A glycine, the one residue without a side chain, sits where a helix gives way to a loop on our target, a cyclase from Actinomycetota. An antibody Fv is modelled against this corner and a neighbouring helix. All structures and binding outcomes here are computed rather than measured, and may be mistaken.

Target: MAFILGIFDTKDYETWKQMFDSDPAGRKEAATRHRVFRGVDNPNEVFVSVEFPSVEAAETFRERLLASGALANVTVEKEPTLAELVDETSY

Starting Fv: VH: EVQLEESGGGLVTPGGSLRLSCAASGYTFRRNQLSWVRQTPEKRLEWVAFIIRNSSFTSYPDTVKGRFTISRDDAKNTLYLQMSSLQSEDTAMYYCTRVYQTLMDYWGRGTTLTVSS VL: QAVVTQESALTTSPGETVTLTCRSSTGALGLLQYFNWVQEKPDHLFTGLIGATSNRAAGVPVRFSGSLIGGKAALTITGAQTEDEAIYFCALYHNFLTVFGGGTKLTVL

Numbering is sequential along each chain. H: and L: mark the binder's heavy and light chains, and target residues have no prefix. Initially the heavy chain covers Thr60, Glu63, Arg64 and Ala67, while the light chain reaches from that helix across Gly69 to Gln18 and Met19. Each variant is made from the reference, the best design so far, and compared with it.

Would you expect H:Ile52Tyr with L:Phe96Glu to loosen the binder's hold on the target?

Prediction: Yes, it loosens. In the reference, H:Ile52 in CDR-H2 rests against Glu63, and L:Phe96 in CDR-L3 covers Arg64, Ala67 and Ser68. The variant cannot be placed reliably. Tyrosine may crowd the helix, or glutamate may be a poor substitute for a broad nonpolar ring, even near an arginine.

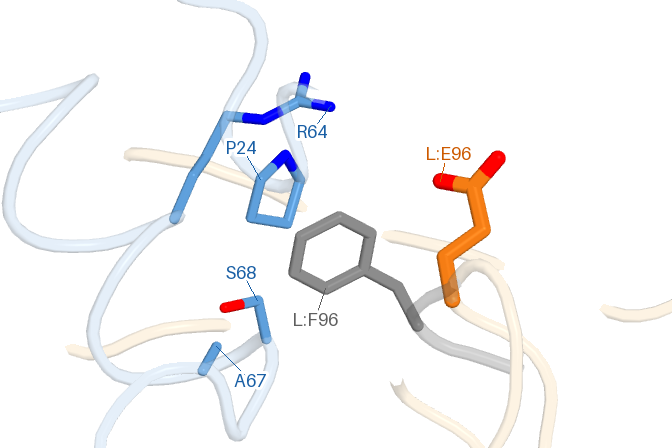
L:Phe96Glu overlaid on the reference pose, with the old side chain gray, the new one orange, and target residues including Arg64, Ala67 and Ser68 blue. In every panel, a dashed line is a polar contact in that particular model; the text counts only contacts that most of the models share.

So if we introduce H:Thr102Ala and L:Tyr34Val, does binding go down?

Prediction: Yes, it drops sharply. H:Thr102 in CDR-H3 only grazes Gly69, but L:Tyr34 in CDR-L1 hydrogen-bonds to that glycine's backbone and lies against it and Ala72. No dependable pose emerges. Valine lacks tyrosine's reach and hydroxyl, making it the likelier cause, though the pair does not isolate it.

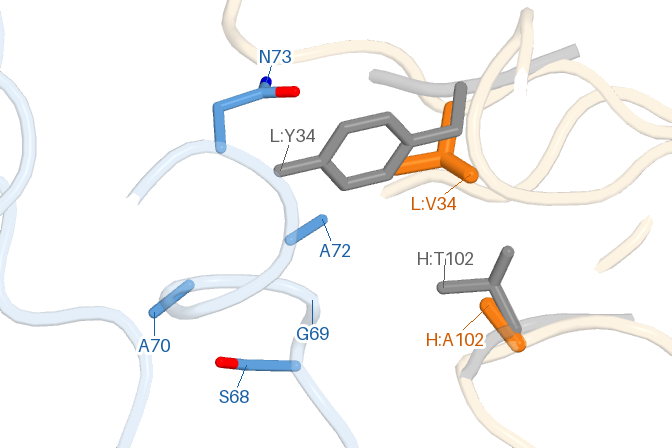
L:Tyr34Val and H:Thr102Ala overlaid on the reference pose near Ser68, Gly69 and Ala72.

If H:Ser56Asn and L:Tyr34Arg go into the binder, is the complex more or less stable?

Prediction: Less stable. Both mutations replace hydrogen-bonding residues: H:Ser56 in CDR-H2 bonds to Thr60, and L:Tyr34 to Gly69. Asparagine and arginine can also donate hydrogen bonds, but perhaps not with the same geometry. The new arrangement is too uncertain to tell.

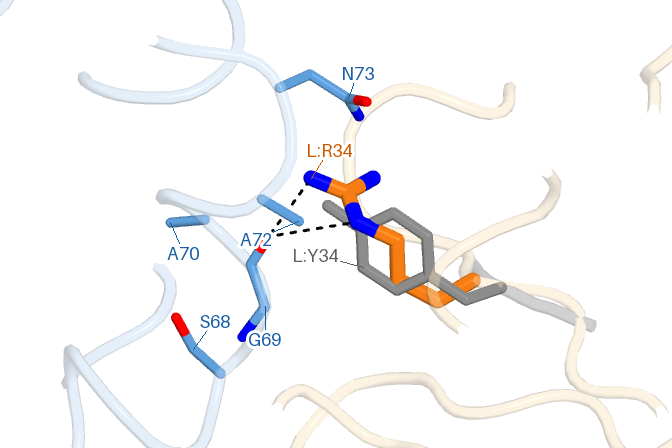
L:Tyr34Arg beside Gly69, Ala70 and Ala72.

What do L:Leu32Gly and L:His94Asn together do to complex formation?

Prediction: Complex formation is favoured, and this variant becomes the reference. L:Leu32 in CDR-L1 contacts Met19, Pro24 and Ala70, whereas glycine merely brushes Met19. Position L:94 in CDR-L3 has no lasting contact before or after.

Elsewhere, H:Gln101 now meets Ala72, L:Leu31 meets Ser22, and L:Tyr93 trades its hydrogen bond to the Ala67 backbone for packing against Ser68, while L:Tyr34 leaves Ala72. Removing bulk may let the loops settle differently, but neither mutation can take the credit alone.

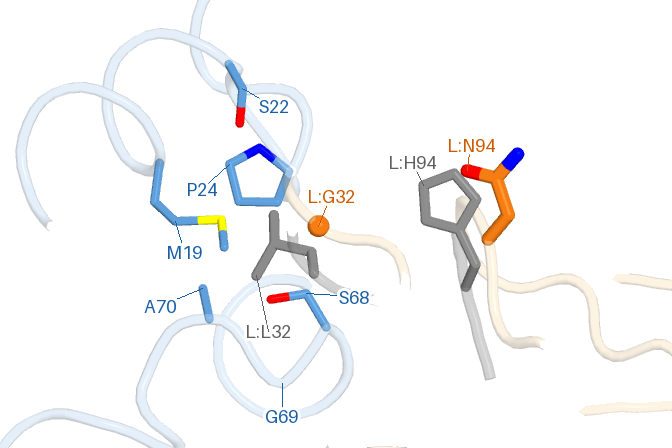
L:Leu32Gly and L:His94Asn with Met19, Ser22, Pro24 and Ala70.

Is it correct to say that the variant with L:Tyr34Arg and L:Phe96Trp outperforms the new reference?

Prediction: No, it underperforms by a wide margin. The tyrosine bonded to Gly69 becomes a flexible cation, and the ring over Arg64, Ala67 and Ser68 grows larger. Either could spoil a close fit, and there is no trustworthy pose to distinguish them.

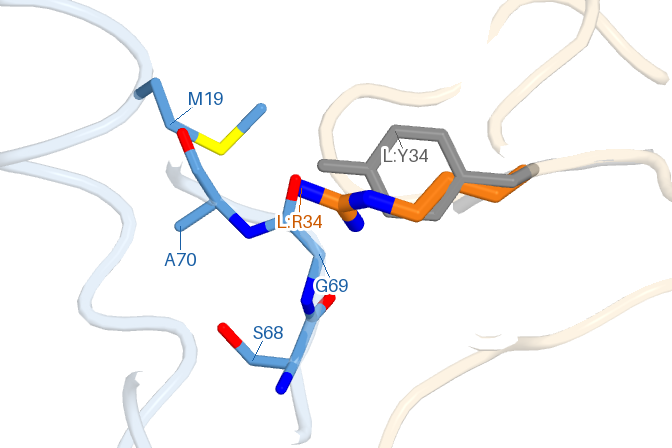
L:Tyr34Arg overlaid on the reference pose near Met19, Ser68 and Gly69.

Does H:Phe50Ile weaken or strengthen the association with the target?

Prediction: It weakens it. This CDR-H2 phenylalanine touches Ala67, while isoleucine makes no consistent contact. H:Ile52 picks up Arg64 and Ala67, and H:Asn54 picks up Glu63, but the H:Ser56 hydrogen bond to Thr60 disappears. Alanine projects so little that the binder probably needs the ring's length to meet it from here.

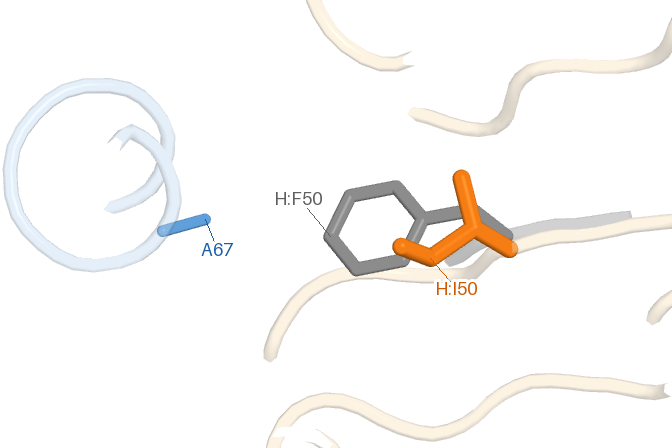
H:Phe50Ile opposite Ala67.

Would you expect H:Gln33Leu with L:Phe96Val to loosen the binder's hold?

Prediction: Yes, it loosens. Leucine at H:33 in CDR-H1 keeps glutamine's contact with Ala67. Valine at L:96 also keeps Ala67, but gives up Arg64 and Ser68. L:Tyr93 regains its backbone hydrogen bond, yet other packing against Thr60, Ser68 and Ala72 is lost. Thinner coverage of the helix is a plausible cause.

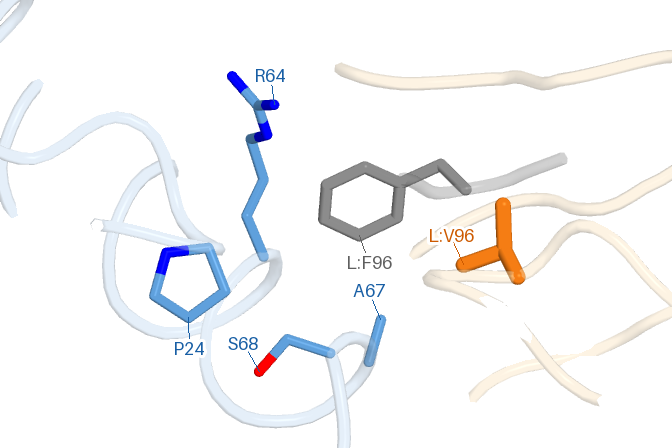
L:Phe96Val beside Arg64, Ala67 and Ser68.

If we introduce H:Arg53Thr and L:Leu31Trp, does binding go down?

Prediction: Yes, it falls steeply. H:Arg53 in CDR-H2 forms a salt bridge with Glu63, which neutral threonine cannot replace. L:Leu31 in CDR-L1 fits against Gln18 and Ser22, where tryptophan may be too bulky. The variant finds no convincing placement, so both explanations stay open.

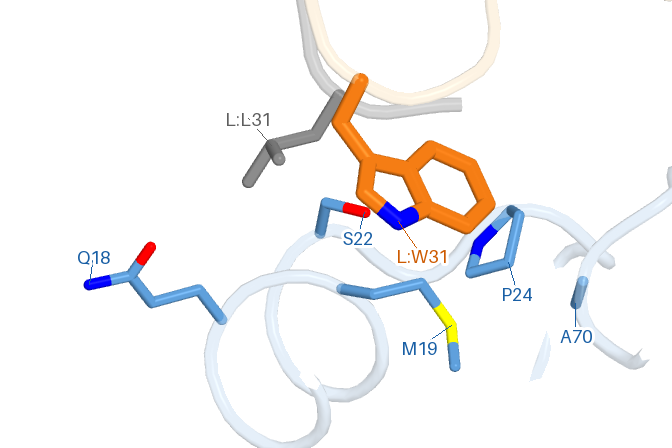
L:Leu31Trp near Gln18, Met19 and Ser22.

With H:Ser56Phe and L:Tyr34Asn in the binder, is the complex more or less stable?

Prediction: Much less stable. Phenylalanine puts a large ring where serine's hydroxyl bonds to Thr60, and asparagine is probably too short to reach Gly69 as tyrosine does. This reasoning rests on the old contacts, since the variant's pose is unresolved.

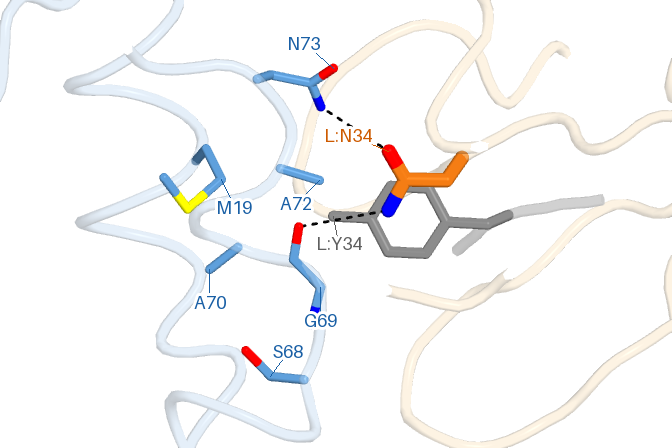
L:Tyr34Asn with Ser68, Gly69, Ala70 and Ala72.

How does H:Gln33Phe affect complex formation?

Prediction: Complex formation is favoured, and the mutation joins the reference. Glutamine contacts Ala67, whereas phenylalanine spans both Leu66 and Ala67, a nonpolar patch that plausibly suits a ring. H:Arg53 adds a backbone hydrogen bond with Glu63, H:Thr102 meets Ser68, and L:Leu31 meets Met19, although L:Asn55 loses a hydrogen bond to the Ala72 backbone.

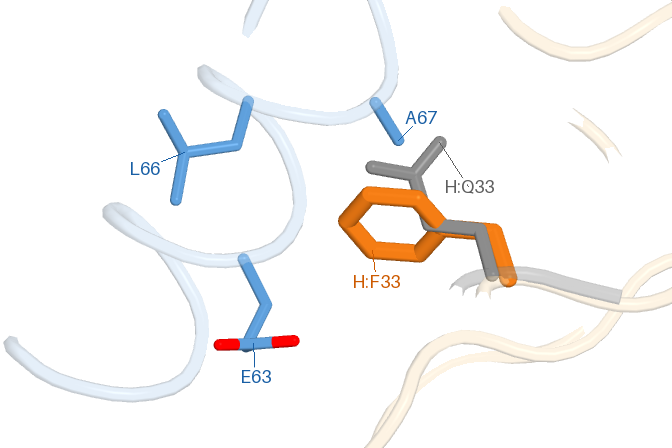
H:Gln33Phe beside Glu63, Leu66 and Ala67.

Is it fair to say that H:Phe33Asn with H:Phe57Leu outperforms this reference?

Prediction: No, it underperforms badly. Asparagine loses Leu66 and scarcely reaches Ala67, while leucine at H:57 in CDR-H2 retains the contact with Arg64. Despite some gains elsewhere, H:Phe50 leaves Ala67, and the hydrogen bonds from H:Arg53 and H:Ser56 vanish. Uncovering the nonpolar patch looks costly, though H:Phe57Leu may contribute.

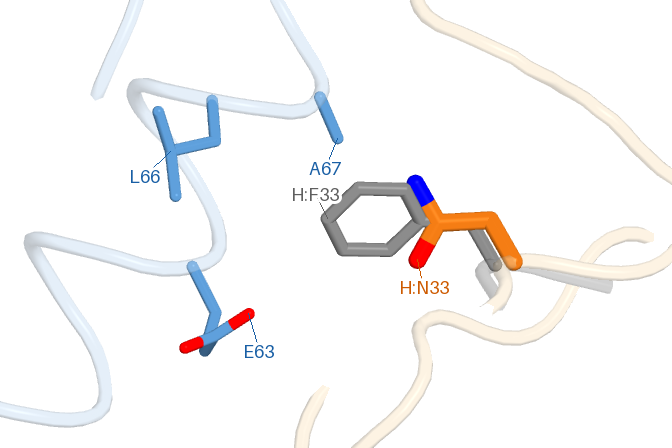
H:Phe33Asn beside Glu63, Leu66 and Ala67.

Does L:Leu31Arg weaken or strengthen the association?

Prediction: It weakens it greatly. Leucine nestles among Gln18, Met19 and Ser22, and with arginine there the Fv has no well-defined position on the target. A long, charged side chain probably fits poorly against the methionine, whether through its size or the cost of shedding water.

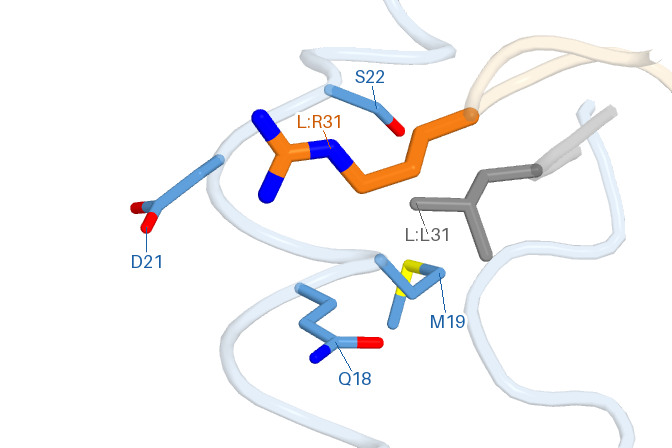
L:Leu31Arg near Gln18, Met19, Asp21 and Ser22.

Would you expect L:Gly30Thr to loosen the binder's hold?

Prediction: No, the hold is about the same, and the reference keeps its glycine. Neither residue at this CDR-L1 position makes a persistent target contact, which may explain why the added side chain is tolerated.

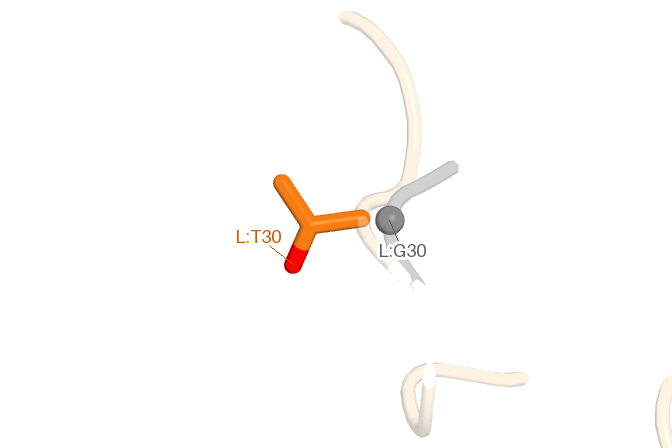
L:Gly30Thr, with no target residue close enough to draw.

So if we introduce H:Asn54Thr and L:Leu31Val, does binding go down?

Prediction: No, it goes up, and both mutations are carried forward. In CDR-H2, asparagine only skims Glu59 and Glu63, whereas threonine settles against Glu63. Valine at L:31 releases Gln18 but keeps Met19 and Ser22. These compact, branched side chains may fit more neatly, though their separate contributions are unknown.

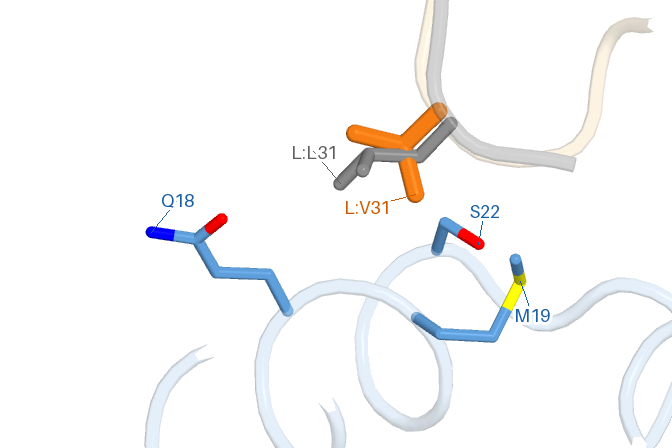
L:Leu31Val beside Gln18, Met19 and Ser22.

If H:Phe57Tyr and L:Tyr34Asn go in, is the complex more or less stable?

Prediction: Less stable. Tyrosine at H:57 preserves the packing against Arg64 and adds a hydrogen bond to it. Asparagine at L:34, however, loses both the bond and the packing at Gly69, and only brushes Ser68. That loss appears to outweigh any gain.

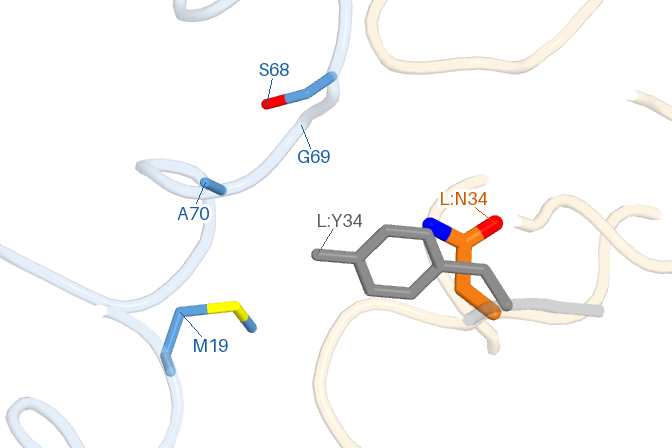
L:Tyr34Asn near Met19, Ser68 and Gly69.

What effect does L:Phe35Pro have on complex formation?

Prediction: Complex formation is disfavoured. Neither residue at this CDR-L1 position steadily touches the target, and the variant even adds contacts from L:Val31 to Gln18 and L:Phe96 to Ala25. The contacts do not explain the result. Proline might disturb the backbone or internal packing next to L:Tyr34.

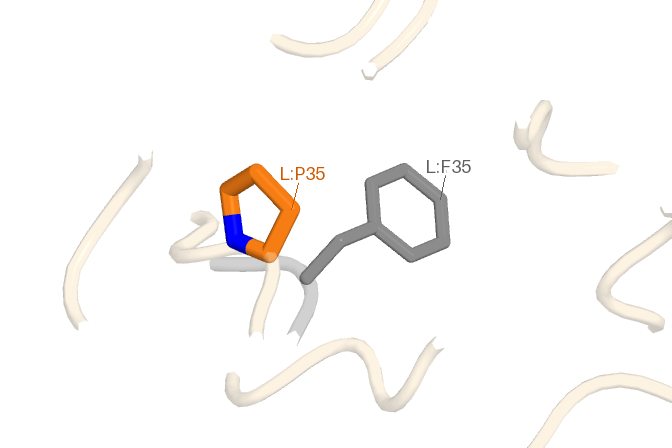
L:Phe35Pro, with no target residue near enough to show.

Is it correct to say that L:Tyr34Val alone outperforms the reference?

Prediction: No, it underperforms. The hydrogen bond and packing at Gly69 both go, and valine makes no regular contact in their place. This single mutation isolates the tyrosine's value. Glycine leaves its backbone accessible, which probably suits a flat ring tipped with a hydroxyl.

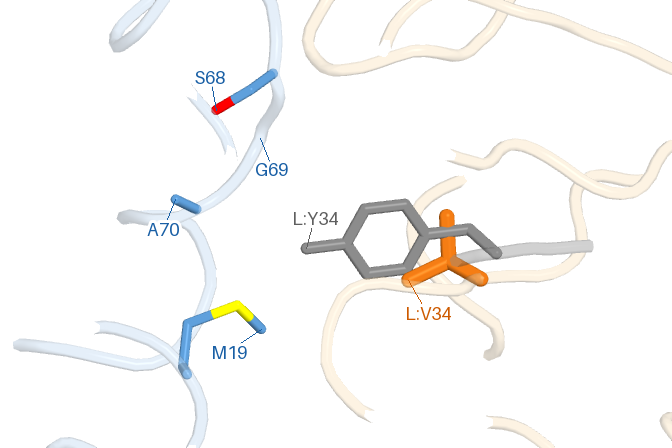
L:Tyr34Val near Ser68, Gly69 and Ala70.

Does L:Tyr34Val combined with L:Asn95Gln weaken or strengthen the association?

Prediction: It weakens it. Valine again loses Gly69. In CDR-L3, where asparagine grazes Pro24 and Arg64, the longer glutamine lies against Pro24 and hydrogen-bonds to the backbones of Ser22 and Asp23. Contacts with Gln18 and Ala25 appear elsewhere too, but these additions do not seem to make up for the tyrosine.

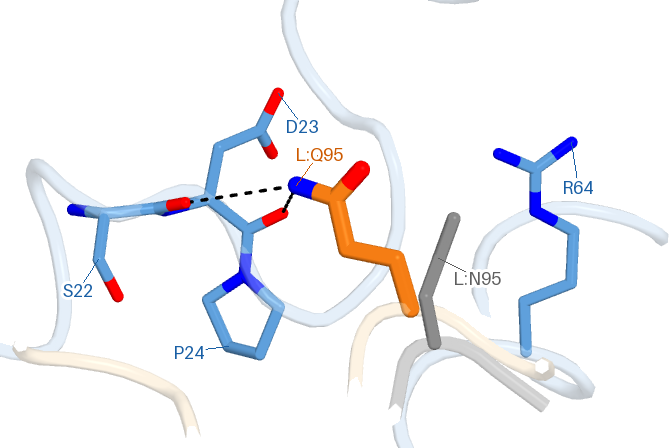
L:Asn95Gln with Ser22, Asp23, Pro24 and Arg64.

The best design overall carries H:Gln33Phe, H:Asn54Thr, L:Leu31Val, L:Leu32Gly and L:His94Asn. It is predicted to bind far better than the starting Fv, and its interface is modelled with confidence.

Final Fv: VH: EVQLEESGGGLVTPGGSLRLSCAASGYTFRRNFLSWVRQTPEKRLEWVAFIIRTSSFTSYPDTVKGRFTISRDDAKNTLYLQMSSLQSEDTAMYYCTRVYQTLMDYWGRGTTLTVSS VL: QAVVTQESALTTSPGETVTLTCRSSTGALGVGQYFNWVQEKPDHLFTGLIGATSNRAAGVPVRFSGSLIGGKAALTITGAQTEDEAIYFCALYNNFLTVFGGGTKLTVL

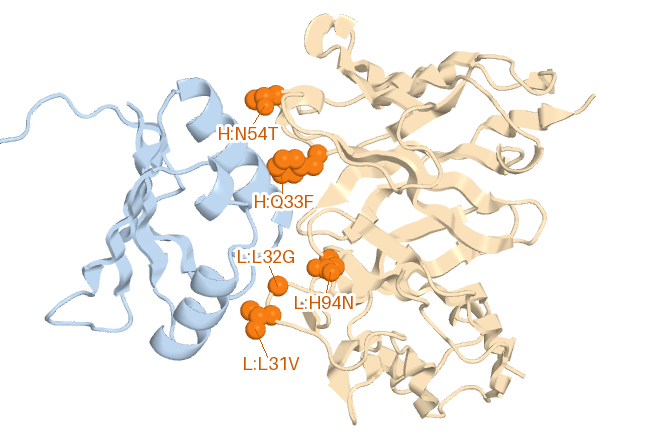
The whole final complex, with the target pale blue, the binder pale orange, and side chains that differ from the start as orange spheres.

What, then, does this target want? The predictions favour aromatic rings against its small residues: tyrosine at L:34 bonding to the Gly69 backbone, phenylalanine at H:33 over Leu66 and Ala67, and phenylalanine at H:50 reaching Ala67. Single mutations support each of these.

On the less certain evidence of paired mutations, they favour keeping L:Phe96 against Arg64 and Ser68, H:Arg53 in its salt bridge with Glu63, and the small H:Ser56 bonded to Thr60. They also lean towards compact residues at H:54 beside Glu63 and at L:31 and L:32 near Met19, with L:31 nonpolar.

They disfavour arginine at L:31, proline at L:35, and short or charged replacements for the rings facing Ala67 and Gly69, even when new contacts form elsewhere.